# Reading a nanobody interface on a DUF4440 protein

The binder covers a mixed surface on its target, a DUF4440 domain-containing protein from Halanaerobiales. Helices near the target's N-terminus supply hydrophobic and polar side chains, while two strands and the turn between them offer aromatic rings and accessible backbone groups.

Target sequence: MDSDFLKEHILNLEKSLLKPEVRLSAEKVSGLLSDEFTEYCSSGKIYKYKKGDVINSKDNSDVQIWKIKDFSIDILAEDIILAKYKAIKNNKLEDKKICSIRSSIWKYIEGSWKMIFHQGTLTNQKIT

The binder is a nanobody (VHH) that starts as: EVQLVESGGGLVQAGGSLRLSCVASGITISYYMMAWYRQPPGNERDWVATIFGSRLNYADSVKGRFTVSRDNAKNTLYLQMNSLEPEDTATYYCWDQFSLIWGQGTLVTVSS

This is the structural model for those sequences.
């Protein structure tokens, strides 16, 4: 499989998880997260996904804009991808940017890629 | 707008064959992960088969009997089902991981 094709597919899945209409749909979320999904949130909290959950947060507001920068993947195994990127969260009303560096592990499970782990780390470094 | 329209379902005798089609619009299916799922009467939706680039994957229950394929010129996904068993009776759905939407489904009934 062409690595650029796989990279673009995983990038599209990451972008989907940032969309409010996906995050607020239990059915759509279950199409992207594994049953054992765990997130180490940039807040320092640990989130453990349960089937039926939605990702309900203030980040789902239409005034919150996400941008992904410097997206790359490492193919760790035939069925395991490490995604790495920088994220910029911008509140349109406050013109405030919150920058983070992110990693995700995706696993090919029963015919689709599912996120099994995500970690976000806030950063003071400027992301251009 | 993305649309997925399944067709080709019907009544077939055990041991028979059937080919399902899923015509897509609003996406180019060759770029995306496309899958077939099925929902037996009174049960949850189960994964059947996936095509992603050149990669083909099948649920254990259909391996060797079902074949997923696509025709990029017609933007159509196919499921060839051979050696059908009564346990294959279900509504069959087309799905893509990019849009996260389902088709309307097409009913397959396998009589003994």
């Amino acid at each position: 499989m062409d690595s650029d094709f796989l990279k673009e597919h995983i990038l599209n899945l990451e972008k989907s998880l940032l969309k409010p209409e996906v995050r607020l749909s239990a059915e759509k979320v279950s199409g992207l997260l594994s049953d054992e999904f765990t997130e180490y949130c940039s807040s320092g909290k640990i989130y453990k996904y349960k089937k039926g959950d939605v990702i309900n947060s203030k980040d789902n507001s239409d005034v919150q804009i996400w941008k992904i920068k410097d997206f790359s993947i490492d193919i760790l195994a035939e069925d395991i991808i490490l995604a790495k990127y920088k994220a910029i969260k911008n509140n349109k009303l406050e013109d405030k940017k919150i920058c983070s560096i992110r990693s995700s592990i995706w696993k090919y499970i029963e015919g689709s890629w599912k996120m099994i782990f995500h970690q976000g780390t806030l950063t003071n470094q400027k992301i251009t | 707008e993305v649309q997925l329209v399944e067709s080709g379902g019907g009544l077939v005798q055990a041991g028979g064959s059937l080919r399902l089609s899923c015509v897509a619009s609003g996406i180019t299916i060759s770029y995306y992960m496309m899958a077939w799922y099925r929902q037996p009467p009174g049960n949850e939706r189960d994964w059947v088969a996936t095509i992603f680039g050149s990669r083909l994957n099948y649920a254990d229950s259909v391996k060797g009997r079902f074949t997923v394929s696509r025709d990029n010129a017609k933007n159509t996904l196919y499921l060839q089902m051979n050696s059908l068993e009564p346990e294959d009776t279900a509504t069959y759905y087309c799905w893509d991981q990019f849009s996260l939407i389902w088709g309307q489904g097409t009913l397959v009934t396998v009589s003994s």

Residues are numbered sequentially along each chain, not by an antibody scheme. At the start, the binder's CDR3 lies against helical target residues including N12, L13 and L32. CDR2 spans the target's first helix and the region around Y108 and G111, and the binder's M33, in CDR1, rests on the strands.

All structures and changes in binding described here are computational predictions, not experimental observations. Each trial makes one mutation in the incumbent, the best design so far, and is judged against it.

## Trial 1: Position 30 in CDR1

Mutating S to R at position 30 leaves predicted binding about the same. Both serine and arginine only graze the target's F5, so the added length and charge appear to find no partner. The starting design remains the incumbent.

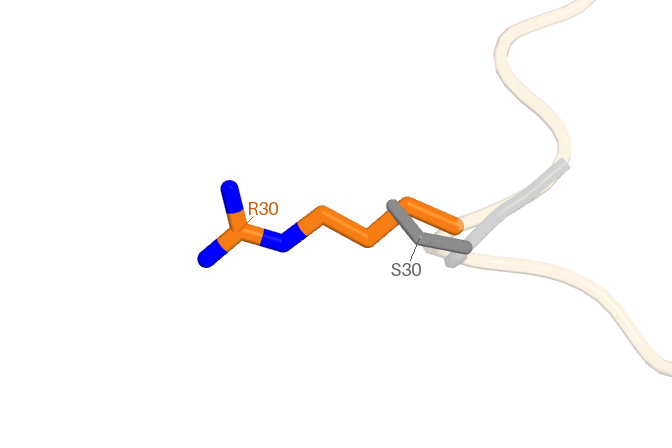
S to R at position 30, with the old side chain gray and the new one orange; target residues, blue in close-ups, are here too distant to be drawn. Here and below, any dashes link polar atoms that lie close in one sampled model; a bond that most other predictions lack is treated as absent in the text.

## Trial 2: Position 100 in CDR3

With L to W at position 100, the design is predicted to bind far worse. Leucine nestles against the target's V22, K28 and L32, whereas the tryptophan variant cannot be placed reliably. The indole may be too large for this patch, but there are no trustworthy new contacts to confirm that. Leucine stays.

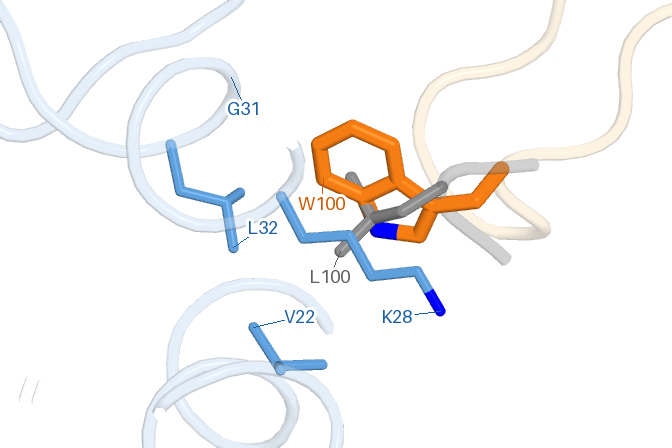
L to W at position 100, with target residues V22, K28, G31 and L32.

## Trial 3: Position 98 in CDR3

The mutation F to V at position 98 comes out ahead in the prediction. Valine keeps phenylalanine's contact with the target's N12, and its backbone adds a hydrogen bond to the target's S16. The smaller side chain plausibly lets the loop settle against the helix. The design with V98 becomes the incumbent.

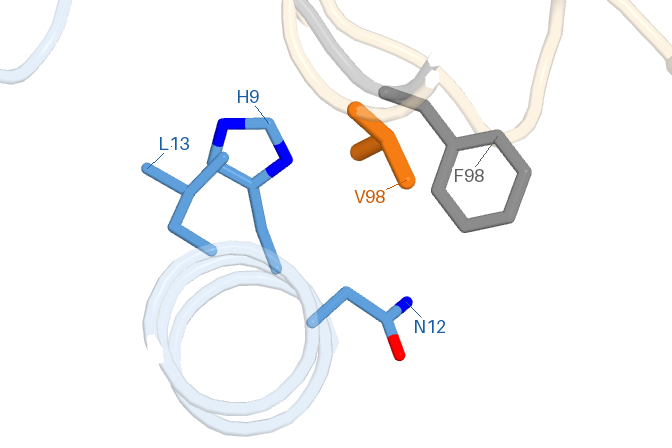
F to V at position 98, with target residues H9, N12 and L13.

## Trial 4: Position 33 in CDR1

After M to H at position 33, predicted binding is weaker. Methionine lies across the target's Y108, S112 and W113. Histidine keeps only S112 of these, while touching the target's G111 and hydrogen bonding to its backbone. Several contacts appear elsewhere, but the binder's Q97 loses a hydrogen bond to the target's H9. A polar ring may be a poor match for these aromatic surroundings, and methionine is retained.

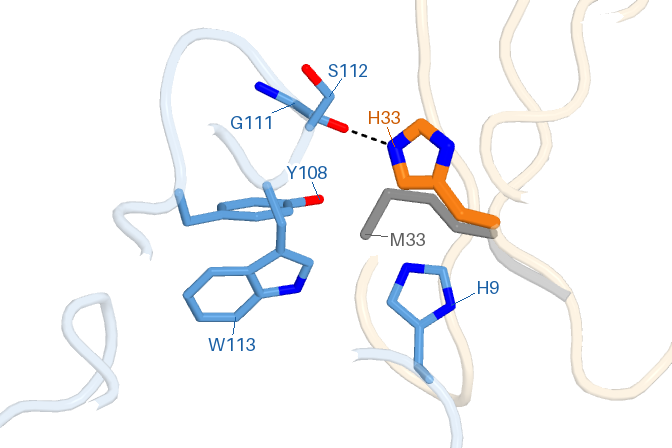
M to H at position 33, with target residues H9, Y108, G111, S112 and W113.

## Trial 5: Position 32 in CDR1

Changing Y to H at position 32 gives higher predicted affinity. Tyrosine only brushes the target's F5, and histidine has no consistent contact with the target, so the contacts do not explain the gain. H32 joins V98 in the incumbent.

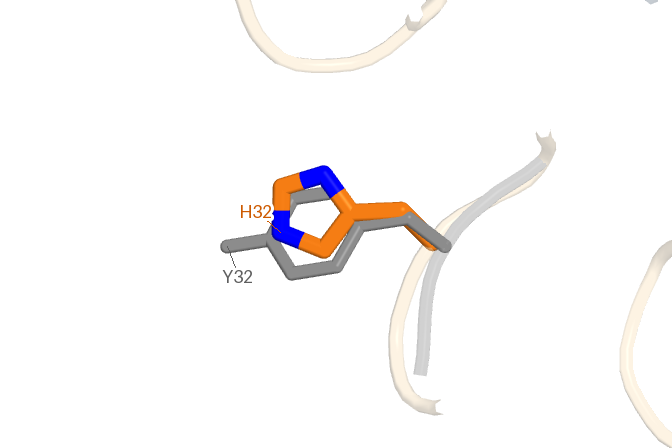
Y to H at position 32, with no target residue near enough to be drawn.

## Trial 6: Position 53 in CDR2

The design with G to I at position 53 comes out behind in the prediction. Isoleucine presses against the target's F5, which glycine hardly reaches, and the binder's Y31 also meets that ring. However, the binder's F52 loses F5, and its V98 loses both the contact with target N12 and the hydrogen bond to target S16. The added bulk may shift the binder, so glycine is kept.

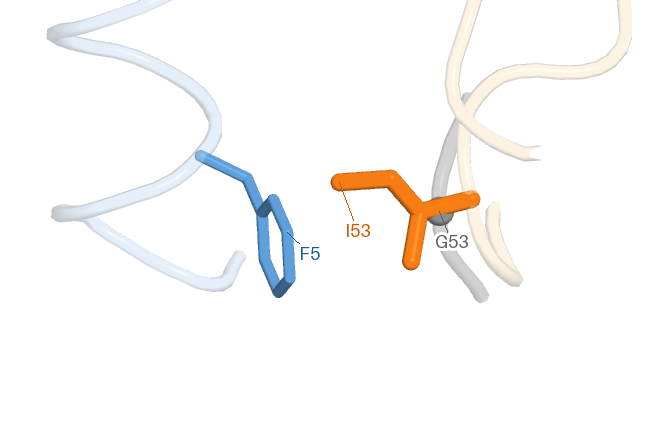
G to I at position 53, beside the target's F5.

## Trial 7: Position 57 in CDR2

With N to K at position 57, predicted affinity is much lower. Asparagine both touches the target's Y108 and hydrogen bonds to it. Lysine still touches the ring but trades the hydrogen bond for a salt bridge to the target's D79, and the binder's V98 loses its hold on target N12 and S16. A new charge pair apparently cannot replace a short, well-placed amide. The incumbent stands.

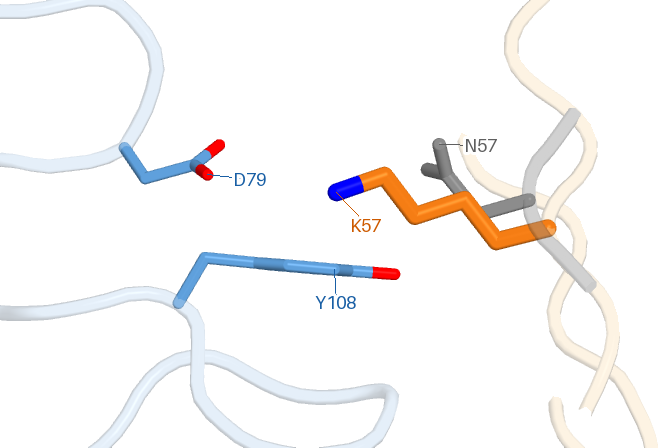
N to K at position 57, with target residues D79 and Y108.

## Trial 8: Position 98 in CDR3

Mutating V to T at position 98 makes predicted binding weaker. Valine's packing against target N12 and its backbone hydrogen bond to target S16 give way to a bond from threonine's backbone to N12. The binder's L100 also loses the target's G31, although other packing appears. Since threonine is essentially valine with a hydroxyl in place of a methyl, the position seems to prefer a small nonpolar group. Valine stays.

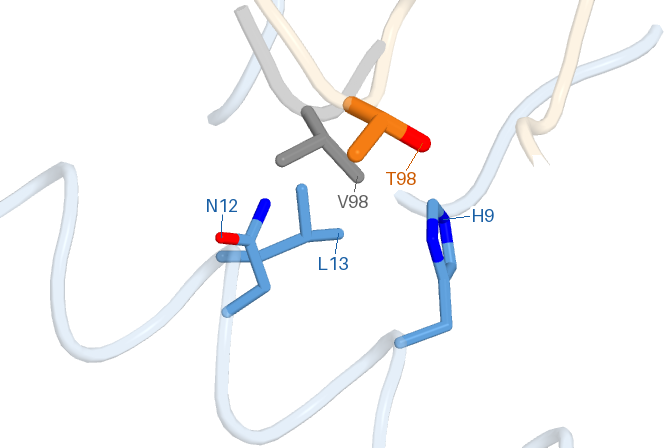
V to T at position 98, with target residues H9, N12 and L13.

## Trial 9: Position 33 in CDR1

The variant with M to L at position 33 is predicted to bind better. Of methionine's target partners Y108, S112 and W113, leucine keeps only S112. The gains lie elsewhere: binder Y31 meets target F5, binder F52 reaches target W113, and binder R55 forms a salt bridge with target D79. Leucine may help by remaining hydrophobic while letting its neighbors fit more closely. L33 is carried forward with H32 and V98.

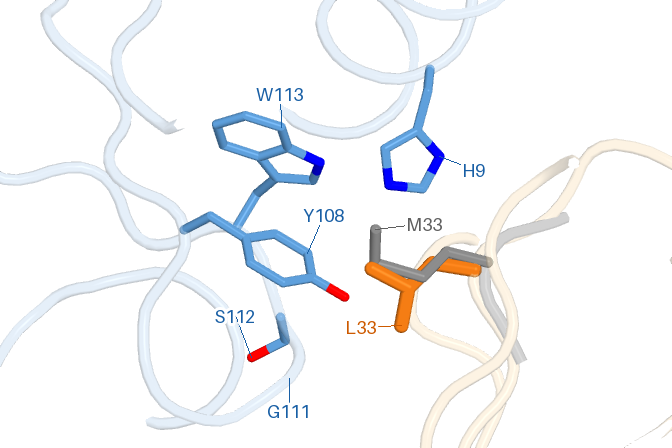
M to L at position 33, with target residues H9, Y108, G111, S112 and W113.

## Trial 10: Position 100 in CDR3

The mutation L to V at position 100 comes out roughly level in the prediction. Valine holds the target's K28 and L32 but gives up V22 and G31. Meanwhile the binder's Q97 gains packing against the target's L32 and W113, which may offset the loss. The incumbent keeps leucine.

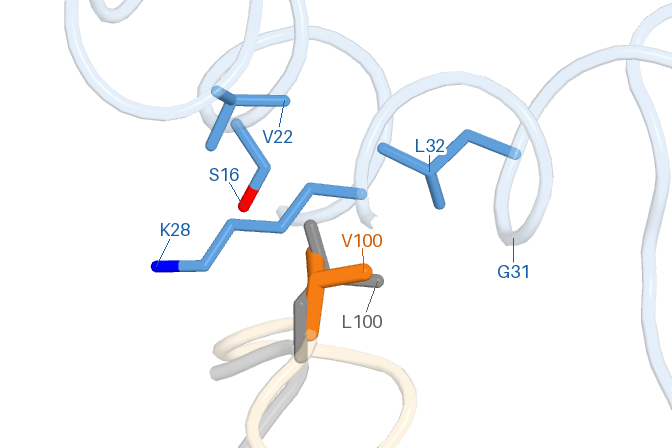
L to V at position 100, with target residues S16, V22, K28, G31 and L32.

## Trial 11: Position 33 in CDR1

After L to V at position 33, predicted affinity is lower. Valine retains leucine's contact with the target's S112 and adds H9, yet binder F52 parts from target F5, and binder W95 from target G31. A shorter side chain that branches next to the backbone may support these aromatic neighbors less well. Leucine remains.

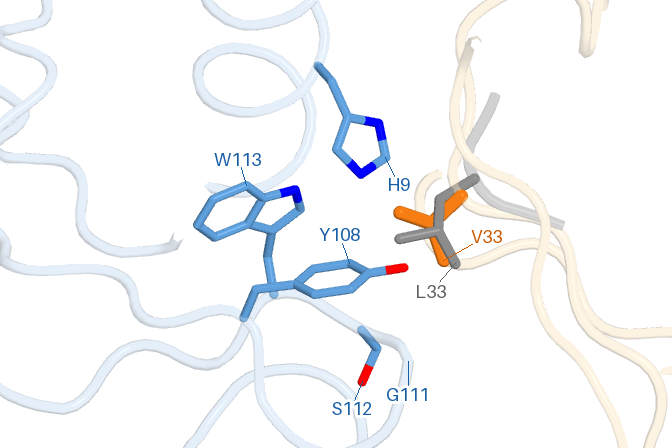
L to V at position 33, with target residues H9, Y108, G111, S112 and W113.

## Trial 12: Position 97 in CDR3

Changing Q to T at position 97 makes predicted binding much weaker. Glutamine ties several parts of the target together, lying against L13 and hydrogen bonding to H9 and to the backbones of G31 and W113. Threonine touches only the target's S112. The binder's L33 also moves from target S112 to H9, and its framework W47 loses target E110 and G111. Threonine is probably too short to rebuild the network, and the mutation is dropped.

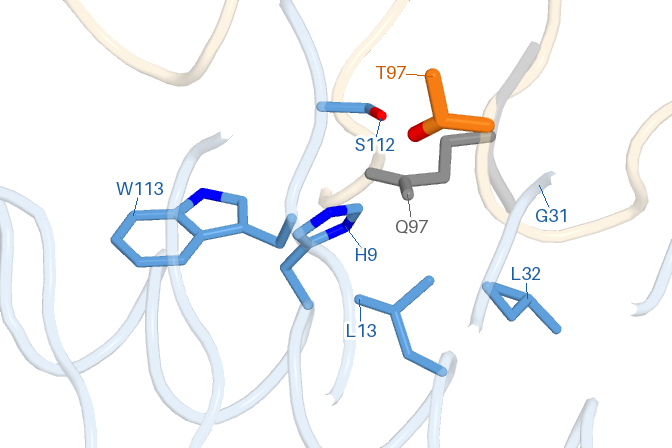
Q to T at position 97, with target residues including H9, L13, G31, S112 and W113.

## Trial 13: Position 97 in CDR3

With Q to S at position 97, the design comes out far behind in the prediction. Serine makes none of glutamine's hydrogen bonds and only skims the target's H9 and L13. The binder's F52, R55 and W95 also lose contacts. Together with the threonine result, this suggests that polarity is of little use here without reach. Glutamine stays.

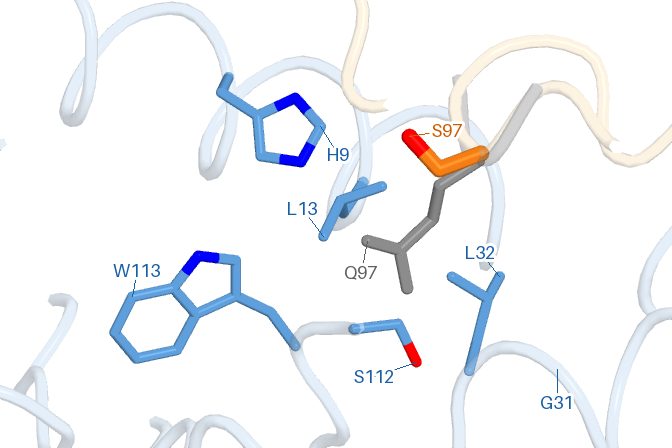
Q to S at position 97, with target residues including H9, L13, G31 and W113.

## Trial 14: Position 50 in CDR2

The variant with T to V at position 50 is predicted to bind much worse. Both side chains rest on the target's G111, but only threonine can hydrogen bond to its backbone. Some packing is gained elsewhere, while binder R55 loses its salt bridge to target D79 and binder W95 leaves target G31. Because threonine and valine are so alike in shape, the missing hydroxyl is the likely cause. Threonine is retained.

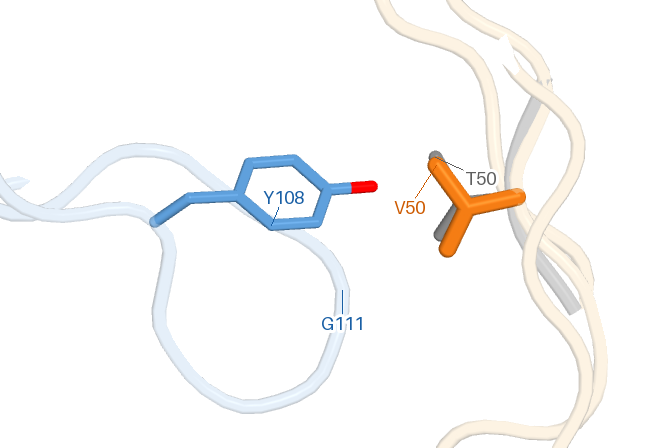
T to V at position 50, with target residues Y108 and G111.

## Trial 15: Position 53 in CDR2

After G to A at position 53, predicted affinity is essentially unchanged. Alanine turns glycine's glancing approach to the target's F5 into a packing contact, without the losses seen with isoleucine. There seems to be room for a methyl group but little benefit, and the incumbent keeps glycine.

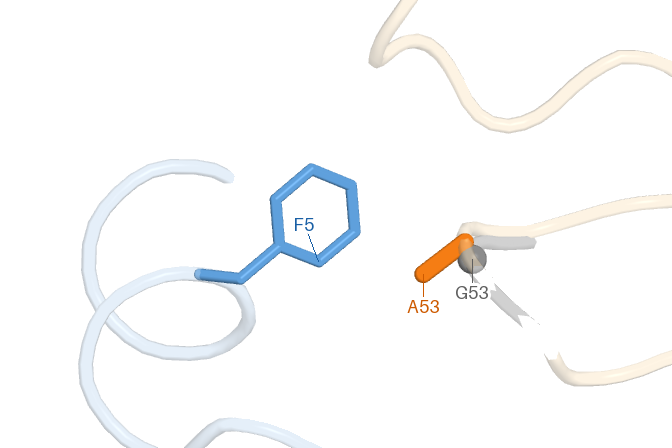
G to A at position 53, beside the target's F5.

## Trial 16: Position 33 in CDR1

Mutating L to F at position 33 gives far lower predicted affinity. Where leucine touches only the target's S112, phenylalanine also reaches H9, Y108, G111 and W113. Yet binder T50 no longer packs against target G111, binder F52 loses target W113, and the salt bridge from binder R55 to target D79 breaks. The ring probably wins its contacts by crowding out its neighbors. Leucine is kept.

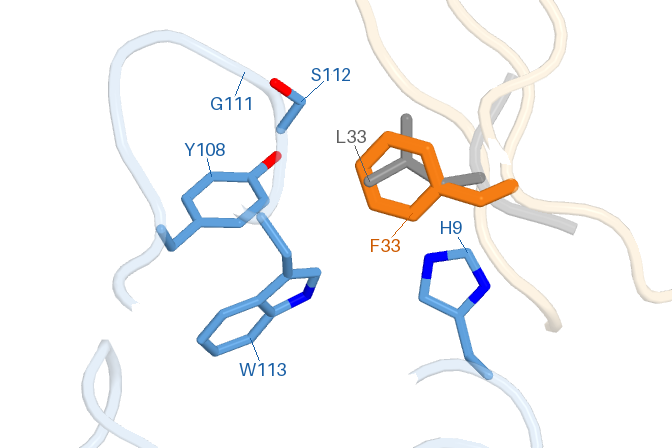
L to F at position 33, with target residues H9, Y108, G111, S112 and W113.

## What this target wants from a binder

The best design combines Y to H at position 32, M to L at position 33 and F to V at position 98. It is predicted to bind far better than the start, and its interface is modelled with confidence.

Final sequence: EVQLVESGGGLVQAGGSLRLSCVASGITISYHLMAWYRQPPGNERDWVATIFGSRLNYADSVKGRFTVSRDNAKNTLYLQMNSLEPEDTATYYCWDQVSLIWGQGTLVTVSS

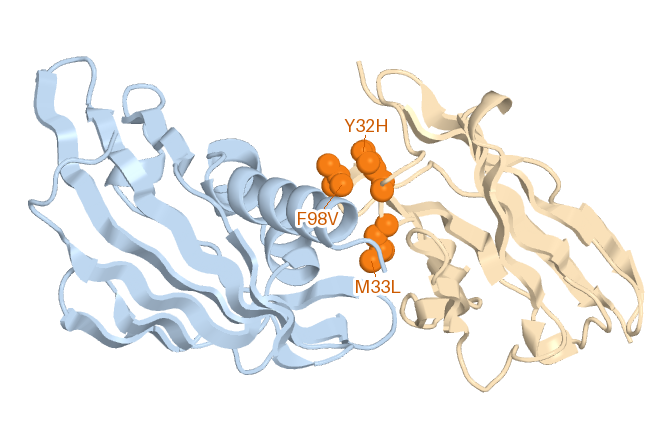
The final complex, with the target pale blue, the binder pale orange and the mutated side chains H32, L33 and V98 as orange spheres.

The predictions favor three precisely placed polar side chains on the binder: T50 for the backbone of target G111, N57 for target Y108, and Q97 for target H9 and the backbones of G31 and W113. Around them, the binder's W47, F52, W95 and L100 supply packing, although only the last of these is tested by mutation.

For nonpolar binder positions, the predictions favor modest size: leucine at 33, valine at 98, and leucine or valine at 100. Position 53 accepts glycine or alanine, position 30 accepts serine or arginine, and histidine is preferred to tyrosine at 32 for no evident reason.

The predictions argue against bulk at positions 33, 53 and 100, and against histidine or valine at 33 and threonine at 98. They also warn against sacrificing the hydrogen bonds at 50, 57 and 97, even in exchange for extra packing or a salt bridge.